The target is a bacterial DUF3375 family protein, possibly a single domain of it.

Target sequence: MALDYTTLDILRQNHPAWRLLRAQHAPLVASFLHRVFIVPNVRILSQADLVEALEDELFALRQQQGADLFPGTAQNYLNDWADNEKGWLRKFYPEGTDEPHFDLTAATEKALSWLEGLTE

Starting nanobody (VHH) binder, numbered sequentially: QVQLVESGGGLVQAGGSLRLSCAASGITFSDYENGWYRQAPGKERELVAGISRKLGLTYYADSVKGRFTISRDNAKNTVYLQMNSLKPEDTAVYYCAAVARGAKTPDYWGQGTQVTVSS

Structure prediction before any mutation:
């Protein structure tokens, strides 16, 4: 494993796991995705279920932290996290349906696993 | 007619435990985000614990993490708050609430149940 300066500088700029860990909303992204995918050992969630869960999470956070925290909608955040630039979620359409589904990218799984190691 | 009815409040010594219950009629609790709020004299009502709709994800205020547990029994249409290691600072009227999708504030509230923690 080569952890030289050039390799790390490239990872810092381009690797989705590094970008997640330094994201402004990293605590929201990491905690929510961990709770809906990792803790219950769920690989795939429909957009409807994921939106509903994130709406409820955002409601609770806004009640405690302030109404203006996280101004976007749950759908806006999920679309952003699945955007090619972020690469924290993978959005896909299962065969025979036009409802989007999501799973974690490998980069996100690595980031969450590393974060769990920090809390042990 | 939607009705949320809390029970289980009372007087308890510091370090003790209480379990609050909130039974709903007129709505299916699991179609709503459910929460327990509390209001101490002279203070604003605050969210203590929440449980999300379908997936049942839980949320806790920092002041009660590790001590309180919210749960829901869908068959009984009832939400619970198990309160352990109680402190005098937990003294308040506790309310259960239900939040409709997209709401900014709870749509339904219970009447409240008094919890008093003596030192």
């Amino acid at each position: 494993m080569a952890l030289d300066y050039t390799t790390l500088d490239i990872l810092r700029q381009n690797h989705p796991a590094w970008r997640l860990l330094r994201a402004q909303h990293a605590p929201l992204v990491a905690s929510f995705l961990h709770r809906v995918f990792i803790v219950p050992n769920v690989r795939i969630l429909s957009q409807a279920d994921l939106v509903e869960a994130l709406e409820d999470e955002l409601f609770a956070l806004r009640q405690q932290q302030g109404a203006d925290l996280f101004p976007g909608t749950a759908q806006n955040y999920l679309n952003d996290w699945a955007d090619n630039e972020k690469g924290w979620l993978r959005k896909f359409y299962p065969e025979g349906t036009d409802e989007p589904h999501f799973d974690l990218t490998a980069a996100t799984e690595k980031a969450l696993s590393w974060l769990e190691g920090l809390t042990e | 007619q939607v009705q949320l009815v809390e029970s289980g409040g009372g007087l308890v010594q510091a370090g003790g435990s209480l379990r609050l219950s909130c039974a709903a009629s007129g709505i299916t609790f699991s179609d709503y985000e459910n929460g327990w709020y509390r209001q101490a004299p002279g203070k604003e009502r605050e969210l203590v614990a929440g449980i999300s709709r379908k997936l049942g994800l839980t949320y806790y205020a920092d002041s009660v993490k590790g001590r309180f547990t919210i749960s829901r029994d869908n068959a009984k249409n009832t939400v619970y708050l198990q309160m352990n290691s109680l402190k005098p600072e937990d003294t308040a009227v506790y309310y259960c609430a239900a939040v409709a999708r997209g709401a900014k504030t709870p749509d339904y509230w219970g009447q409240g149940t008094q919890v008093t923690v003596s030192s």

All structures and binding outcomes below come from prediction, not from experiment.

## Design 1

Under R101N, predicted binding to the target is far worse. In the starting binder, R101 of CDR3 lies against target E55 and forms a salt bridge with it. Losing that charge pair may matter in this background, but the variant yields no reliable pose from which to judge.

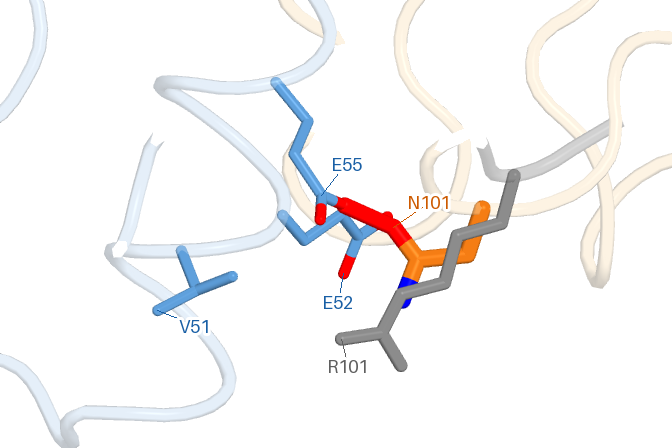
R101N near target V51, E52 and E55, with the old side chain gray, the new one orange and target residues blue. Dashes in these pictures mark polar contacts in a single prediction; the description keeps to bonds found in a majority of the models.

## Design 2

The computed binding call for E33N with Y59F is a gain. In CDR1, E33 places a negative charge beside target D56, whereas the neutral N33 contacts only target F59. In CDR2, Y59 rests on target A60, and the new phenylalanine also reaches target F59, Q63 and Q64 in a shifted pose. Relief of charge repulsion and broader aromatic contact are both plausible causes. The pair is kept, and this design becomes the parent sequence.

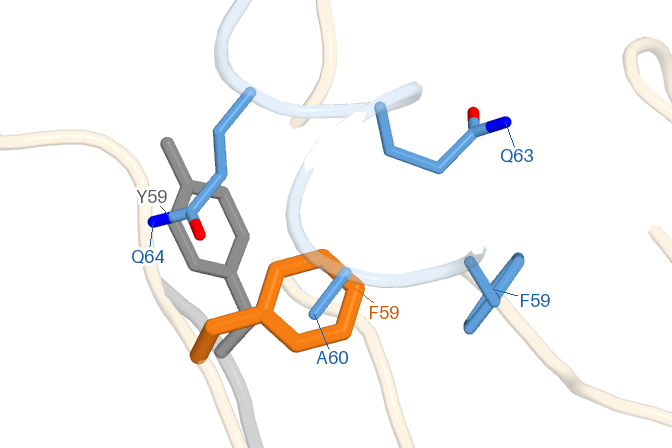
Y59F beside target F59, A60, Q63 and Q64, with the old binder overlaid on the new pose.

## Design 3

Carrying R53V and R101N, the modelled complex appears less stable than that of the parent sequence. V53 in CDR2 gives up the arginine's salt bridge to target E52 and only grazes target D56. N101 replaces salt bridges to target E52 and E55 with a hydrogen bond and packing at E55. Removing both positive charges probably suits this acidic patch poorly, though their effects cannot be separated.

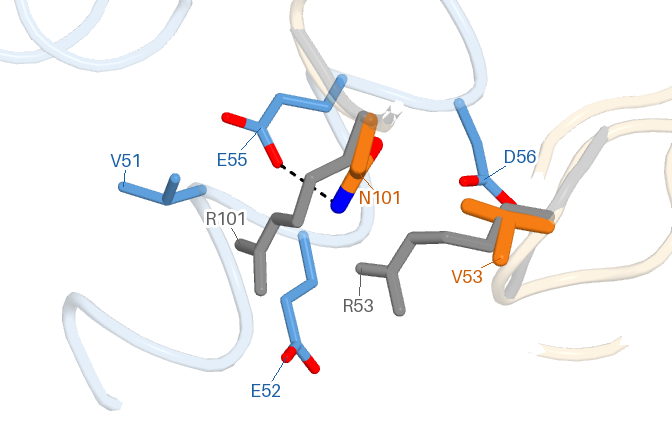
R53V and R101N near target E52, E55 and D56.

## Design 4

With L57R and G102Y, the nanobody is predicted to be a far poorer binder than the parent sequence. In the parent, L57 of CDR2 lies against target D56, while G102 of CDR3 skims target E55 and R62. No dependable pose emerges for the variant, so contacts cannot explain the loss.

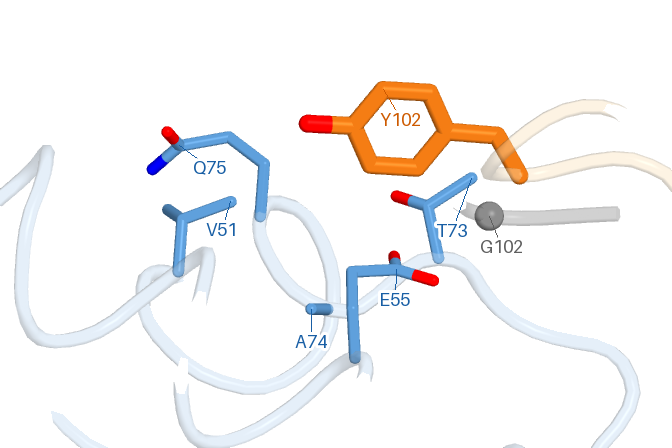
G102Y near target V51, E55, T73, A74 and Q75.

## Design 5

Under G56R and R101G, binding is expected to be much worse. Binder G56 in CDR2 lightly touches target D56, but the arginine finds no lasting partner. G101 gives up the salt bridges to target E52 and E55. Binder S52 and L57 also lose their contacts with target D56, although R53 gains a salt bridge there. Replacing the flexible G56 may distort CDR2, but this design isolates neither change.

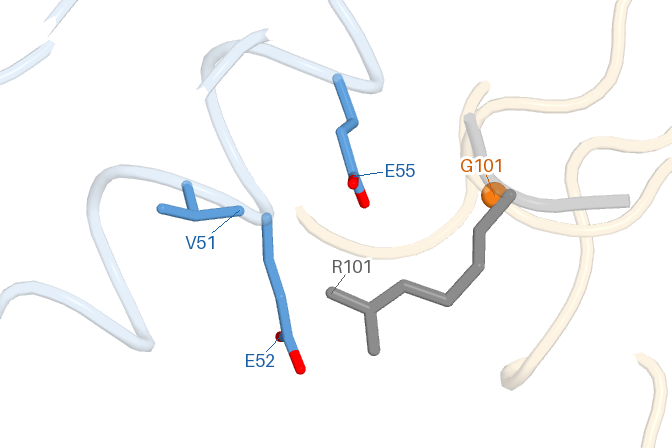
R101G near target V51, E52 and E55.

## Design 6

For N33F with V99I, the predicted binding call is a gain. N33 contacts only target F59, whereas the F33 ring spans target D56, F59 and A60. In CDR3, I99 keeps the valine's contact with target F59. The pose shifts, adding packing between framework Y37 and target Q63 and between framework L47 and target A60. Larger nonpolar side chains may together cover this hydrophobic patch more fully. Both changes enter the parent sequence.

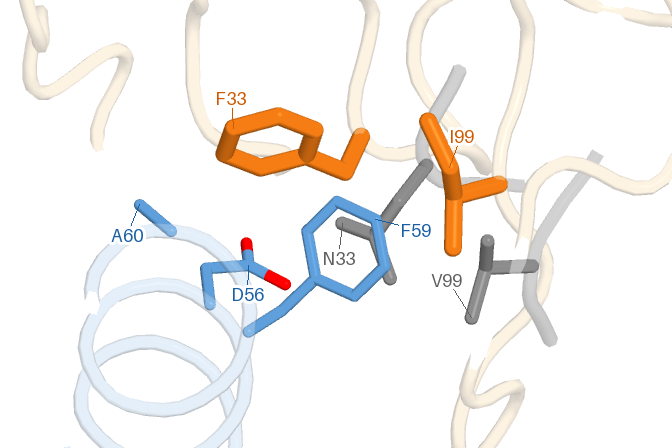
N33F and V99I against target D56, F59 and A60.

## Design 7

Carrying R101G alone, the complex is predicted to be more stable than that of the parent sequence. The arginine's salt bridge and packing with target E55 give way to a glancing contact, which does not explain the improvement. Glycine may let CDR3 settle more easily in this background. The result also casts suspicion on G56R in design 5, although the parent differed there. R101G is carried forward.

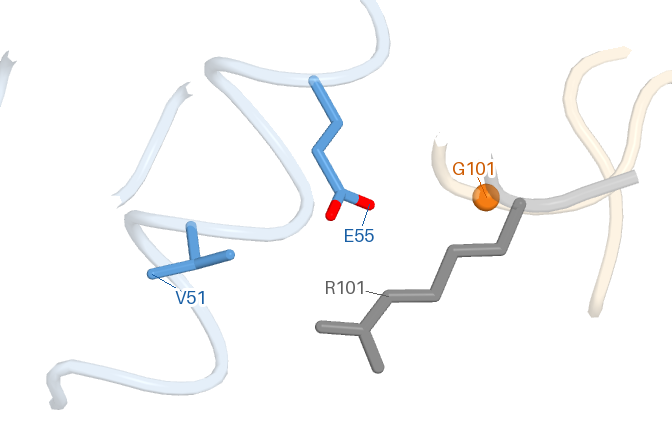
R101G near target V51 and E55.

## Design 8

F59Q with G101N gives what is likely, by prediction, a poorer binder than the parent sequence. Binder F59 now lies across target R35, E57 and A60. Glutamine keeps the A60 contact and hydrogen-bonds to E57, but no longer reaches R35, and binder F33 loses target A60. N101, like glycine, only brushes target E55. The new hydrogen bond may be a poor trade for an aromatic surface, though G101N could also contribute.

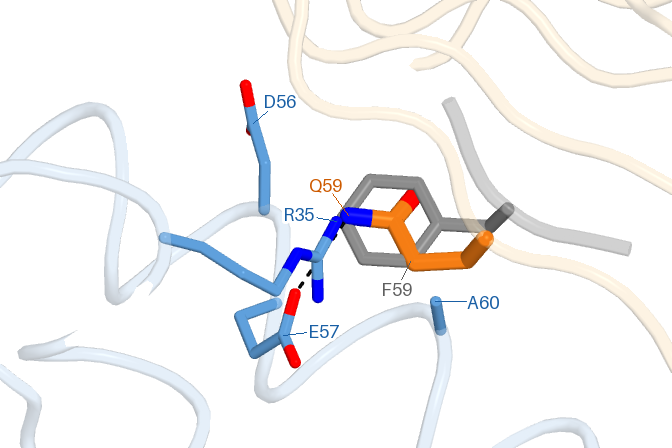
F59Q beside target R35, D56, E57 and A60.

## Design 9

Under G102K, predicted binding is essentially unaffected. Like the glycine, the lysine makes only marginal contact with target E55, and it forms no salt bridge. A positive charge merely placed near an acidic residue seems to add little, and the parent sequence keeps G102.

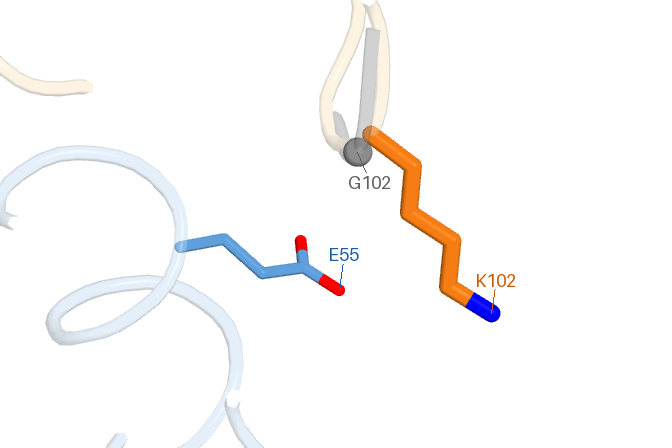
G102K near target E55.

## Design 10

The modelled binding call for S52T with K54R is a loss. In CDR2, T52 touches target D56 as the serine does. K54 packs and forms a salt bridge with target D49, whereas R54 pairs with target E52 instead. Binder L55 also loses target A53. Although both changes are conservative, the switch of acidic partner or the added branch at position 52 may unseat the loop.

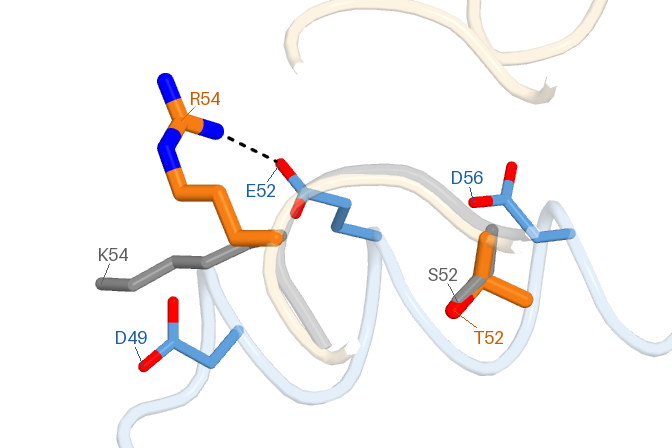
S52T and K54R near target D49, E52 and D56.

## Design 11

Carrying S52N and R53N, the predicted complex appears far less stable than that of the parent sequence. N52 hydrogen-bonds to target D56, where serine simply makes contact. R53 forms salt bridges to target E55 and D56 and hydrogen-bonds to E52 and D56, but N53 retains only a hydrogen bond to E52. A short, neutral amide probably cannot replace an arginine that spans this acidic cluster, though S52N may share the cost.

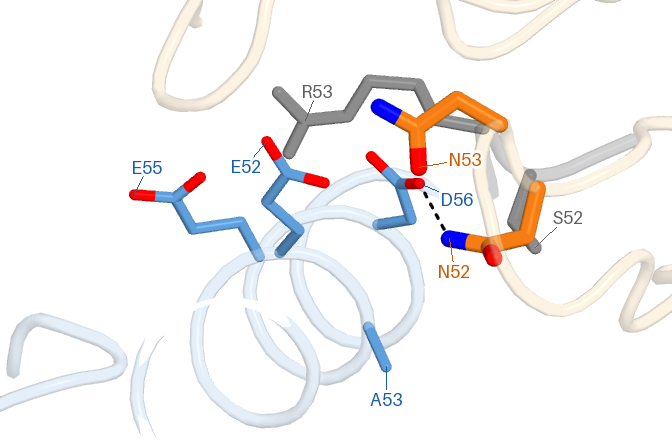
S52N and R53N near target E52, A53, E55 and D56.

## Design 12

With S52N alone, the nanobody is expected to be a poorer binder than the parent sequence. N52 still lies against target D56, but binder R53 loses its packing there, and binder K54 loses its packing with target D49 and its backbone hydrogen bond to target E52. Position 52 appears to need a small side chain that leaves its neighbours in place.

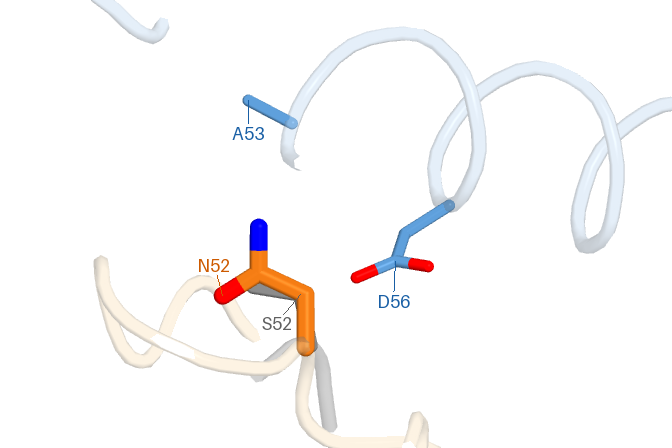
S52N beside target A53 and D56.

## Design 13

Under L57V, computed binding is far worse. Both leucine and valine contact target R35. With valine, however, binder T58 loses its backbone hydrogen bond to R35, and binder L55 loses target A53. The shorter, β-branched side chain may alter how this stretch of CDR2 sits on the target helices, making a small change costly.

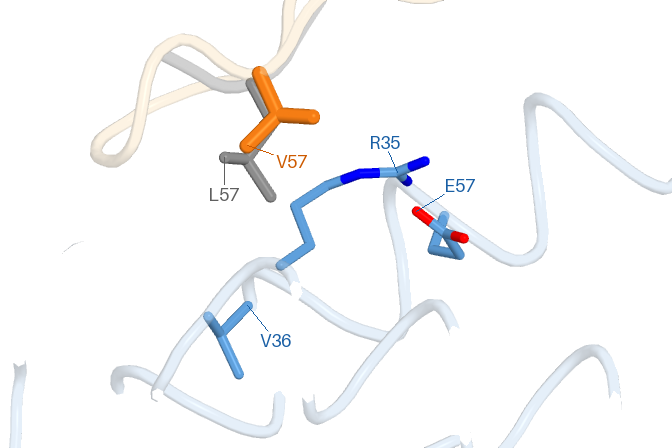
L57V near target R35, V36 and E57.

## Design 14

The predicted binding call for F59P with G102Y is a large loss. Of the phenylalanine's contacts with target R35, E57 and A60, proline keeps only A60. The backbone hydrogen bond from binder T58 to target R35 also disappears. Y102 stays as peripheral to target E55 as glycine is. Proline plausibly both removes aromatic surface and strains the backbone, although G102Y is not tested separately.

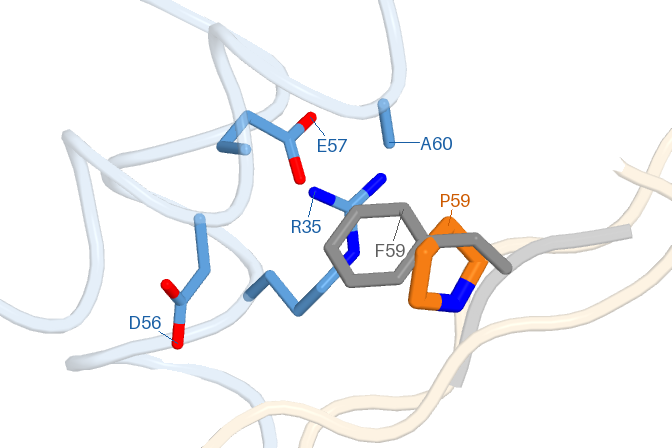
F59P beside target R35, D56, E57 and A60.

## Design 15

Carrying R53S and L55V, the complex appears much less stable in the model than that of the parent sequence. S53 hydrogen-bonds to target E52 and D56 but cannot form the arginine's salt bridges. L55 in CDR2 rests on target V36 and A53, whereas V55 holds no persistent contact. Binder K54 also loses target D49. The shorter side chains probably weaken both the charged and the nonpolar anchors of the loop.

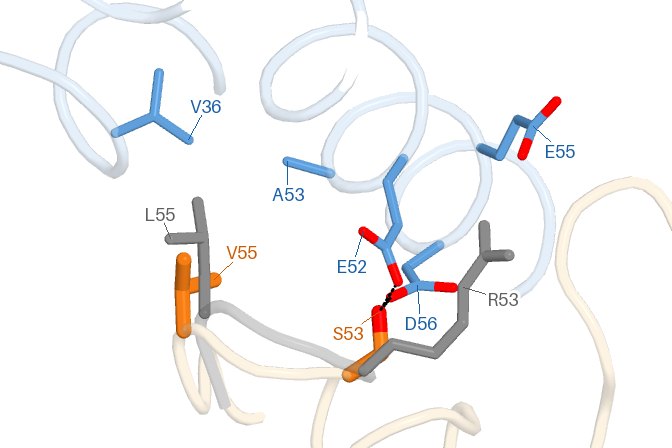
R53S and L55V near target V36, E52, A53, E55 and D56.

## Design 16

T58V with T105D yields a binder predicted to be on par with the parent sequence. Position 58 in CDR2 hydrogen-bonds to target R35 through its backbone, which valine preserves. In CDR3, T105 skims target F59, and D105 skims F59 and Q63. Binder K104 gains a backbone hydrogen bond to target Q63 without evident benefit. Neither change is kept.

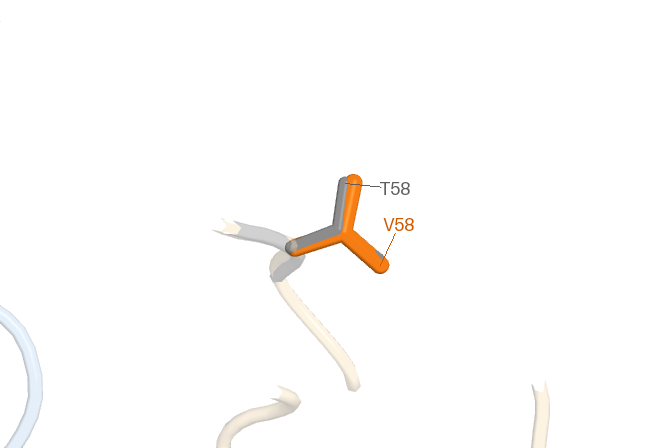
T58V, with no target residue close enough to be drawn.

## Design 17

Under R53W and G102Y, binding is predicted to be much worse. Tryptophan only grazes target E52 and D56, forfeiting the arginine's salt bridges and hydrogen bonds. Y102 lies against target E55, more closely than glycine, while binder F33 loses target A60 and binder Y37 its packing with target Q63. Aromatic bulk seems a poor substitute for positive charge here, though either change could contribute.

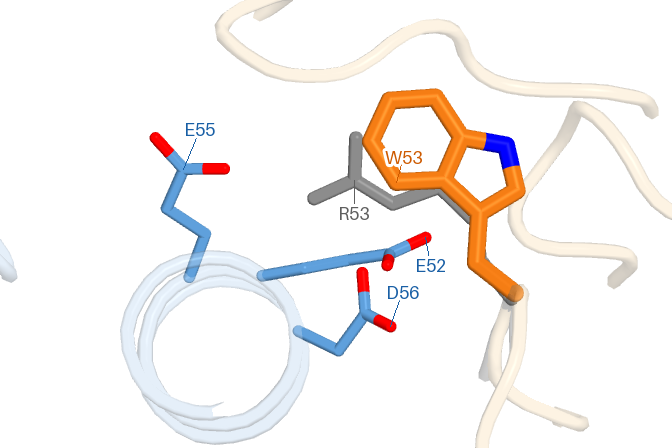
R53W near target E52, E55 and D56.

## What the predictions favor

The best overall is design 7, which carries E33F, Y59F, V99I and R101G. It is predicted to bind far better than the starting nanobody, with a confidently modelled interface.

Final sequence: QVQLVESGGGLVQAGGSLRLSCAASGITFSDYFNGWYRQAPGKERELVAGISRKLGLTFYADSVKGRFTISRDNAKNTVYLQMNSLKPEDTAVYYCAAIAGGAKTPDYWGQGTQVTVSS

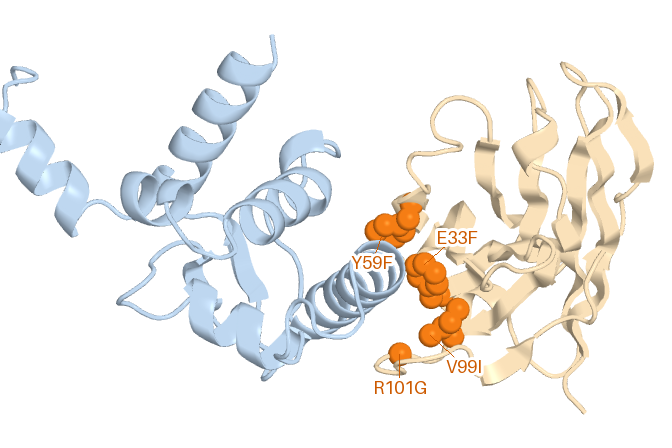
The final complex, with the target pale blue, the binder pale orange and side chains that differ from the start as orange spheres.

The predictions favor a binder that meets this helical surface with both positive charge and nonpolar packing, largely through CDR2. Binder R53 engages target E52, E55 and D56, and binder K54 pairs with target D49, with a small serine preceding them at position 52. Leucines at binder positions 55 and 57 cover target V36, A53 and R35. Binder F33 and I99 meet target F59, while binder F59 spans target R35, E57 and A60. Framework Y37 and L47 contact target Q63, and the backbones of binder T58 and Y60 hydrogen-bond to target R35 and Q64.

The predictions argue against enlarging binder S52 or shortening L57. On evidence from paired changes, they also disfavor an acidic residue at binder position 33, replacing R53 or G56, shortening L55, and losing the ring at position 59. Extra positive charge in CDR3 is not rewarded in the final background, where glycine outperforms arginine at position 101 and lysine adds nothing at position 102.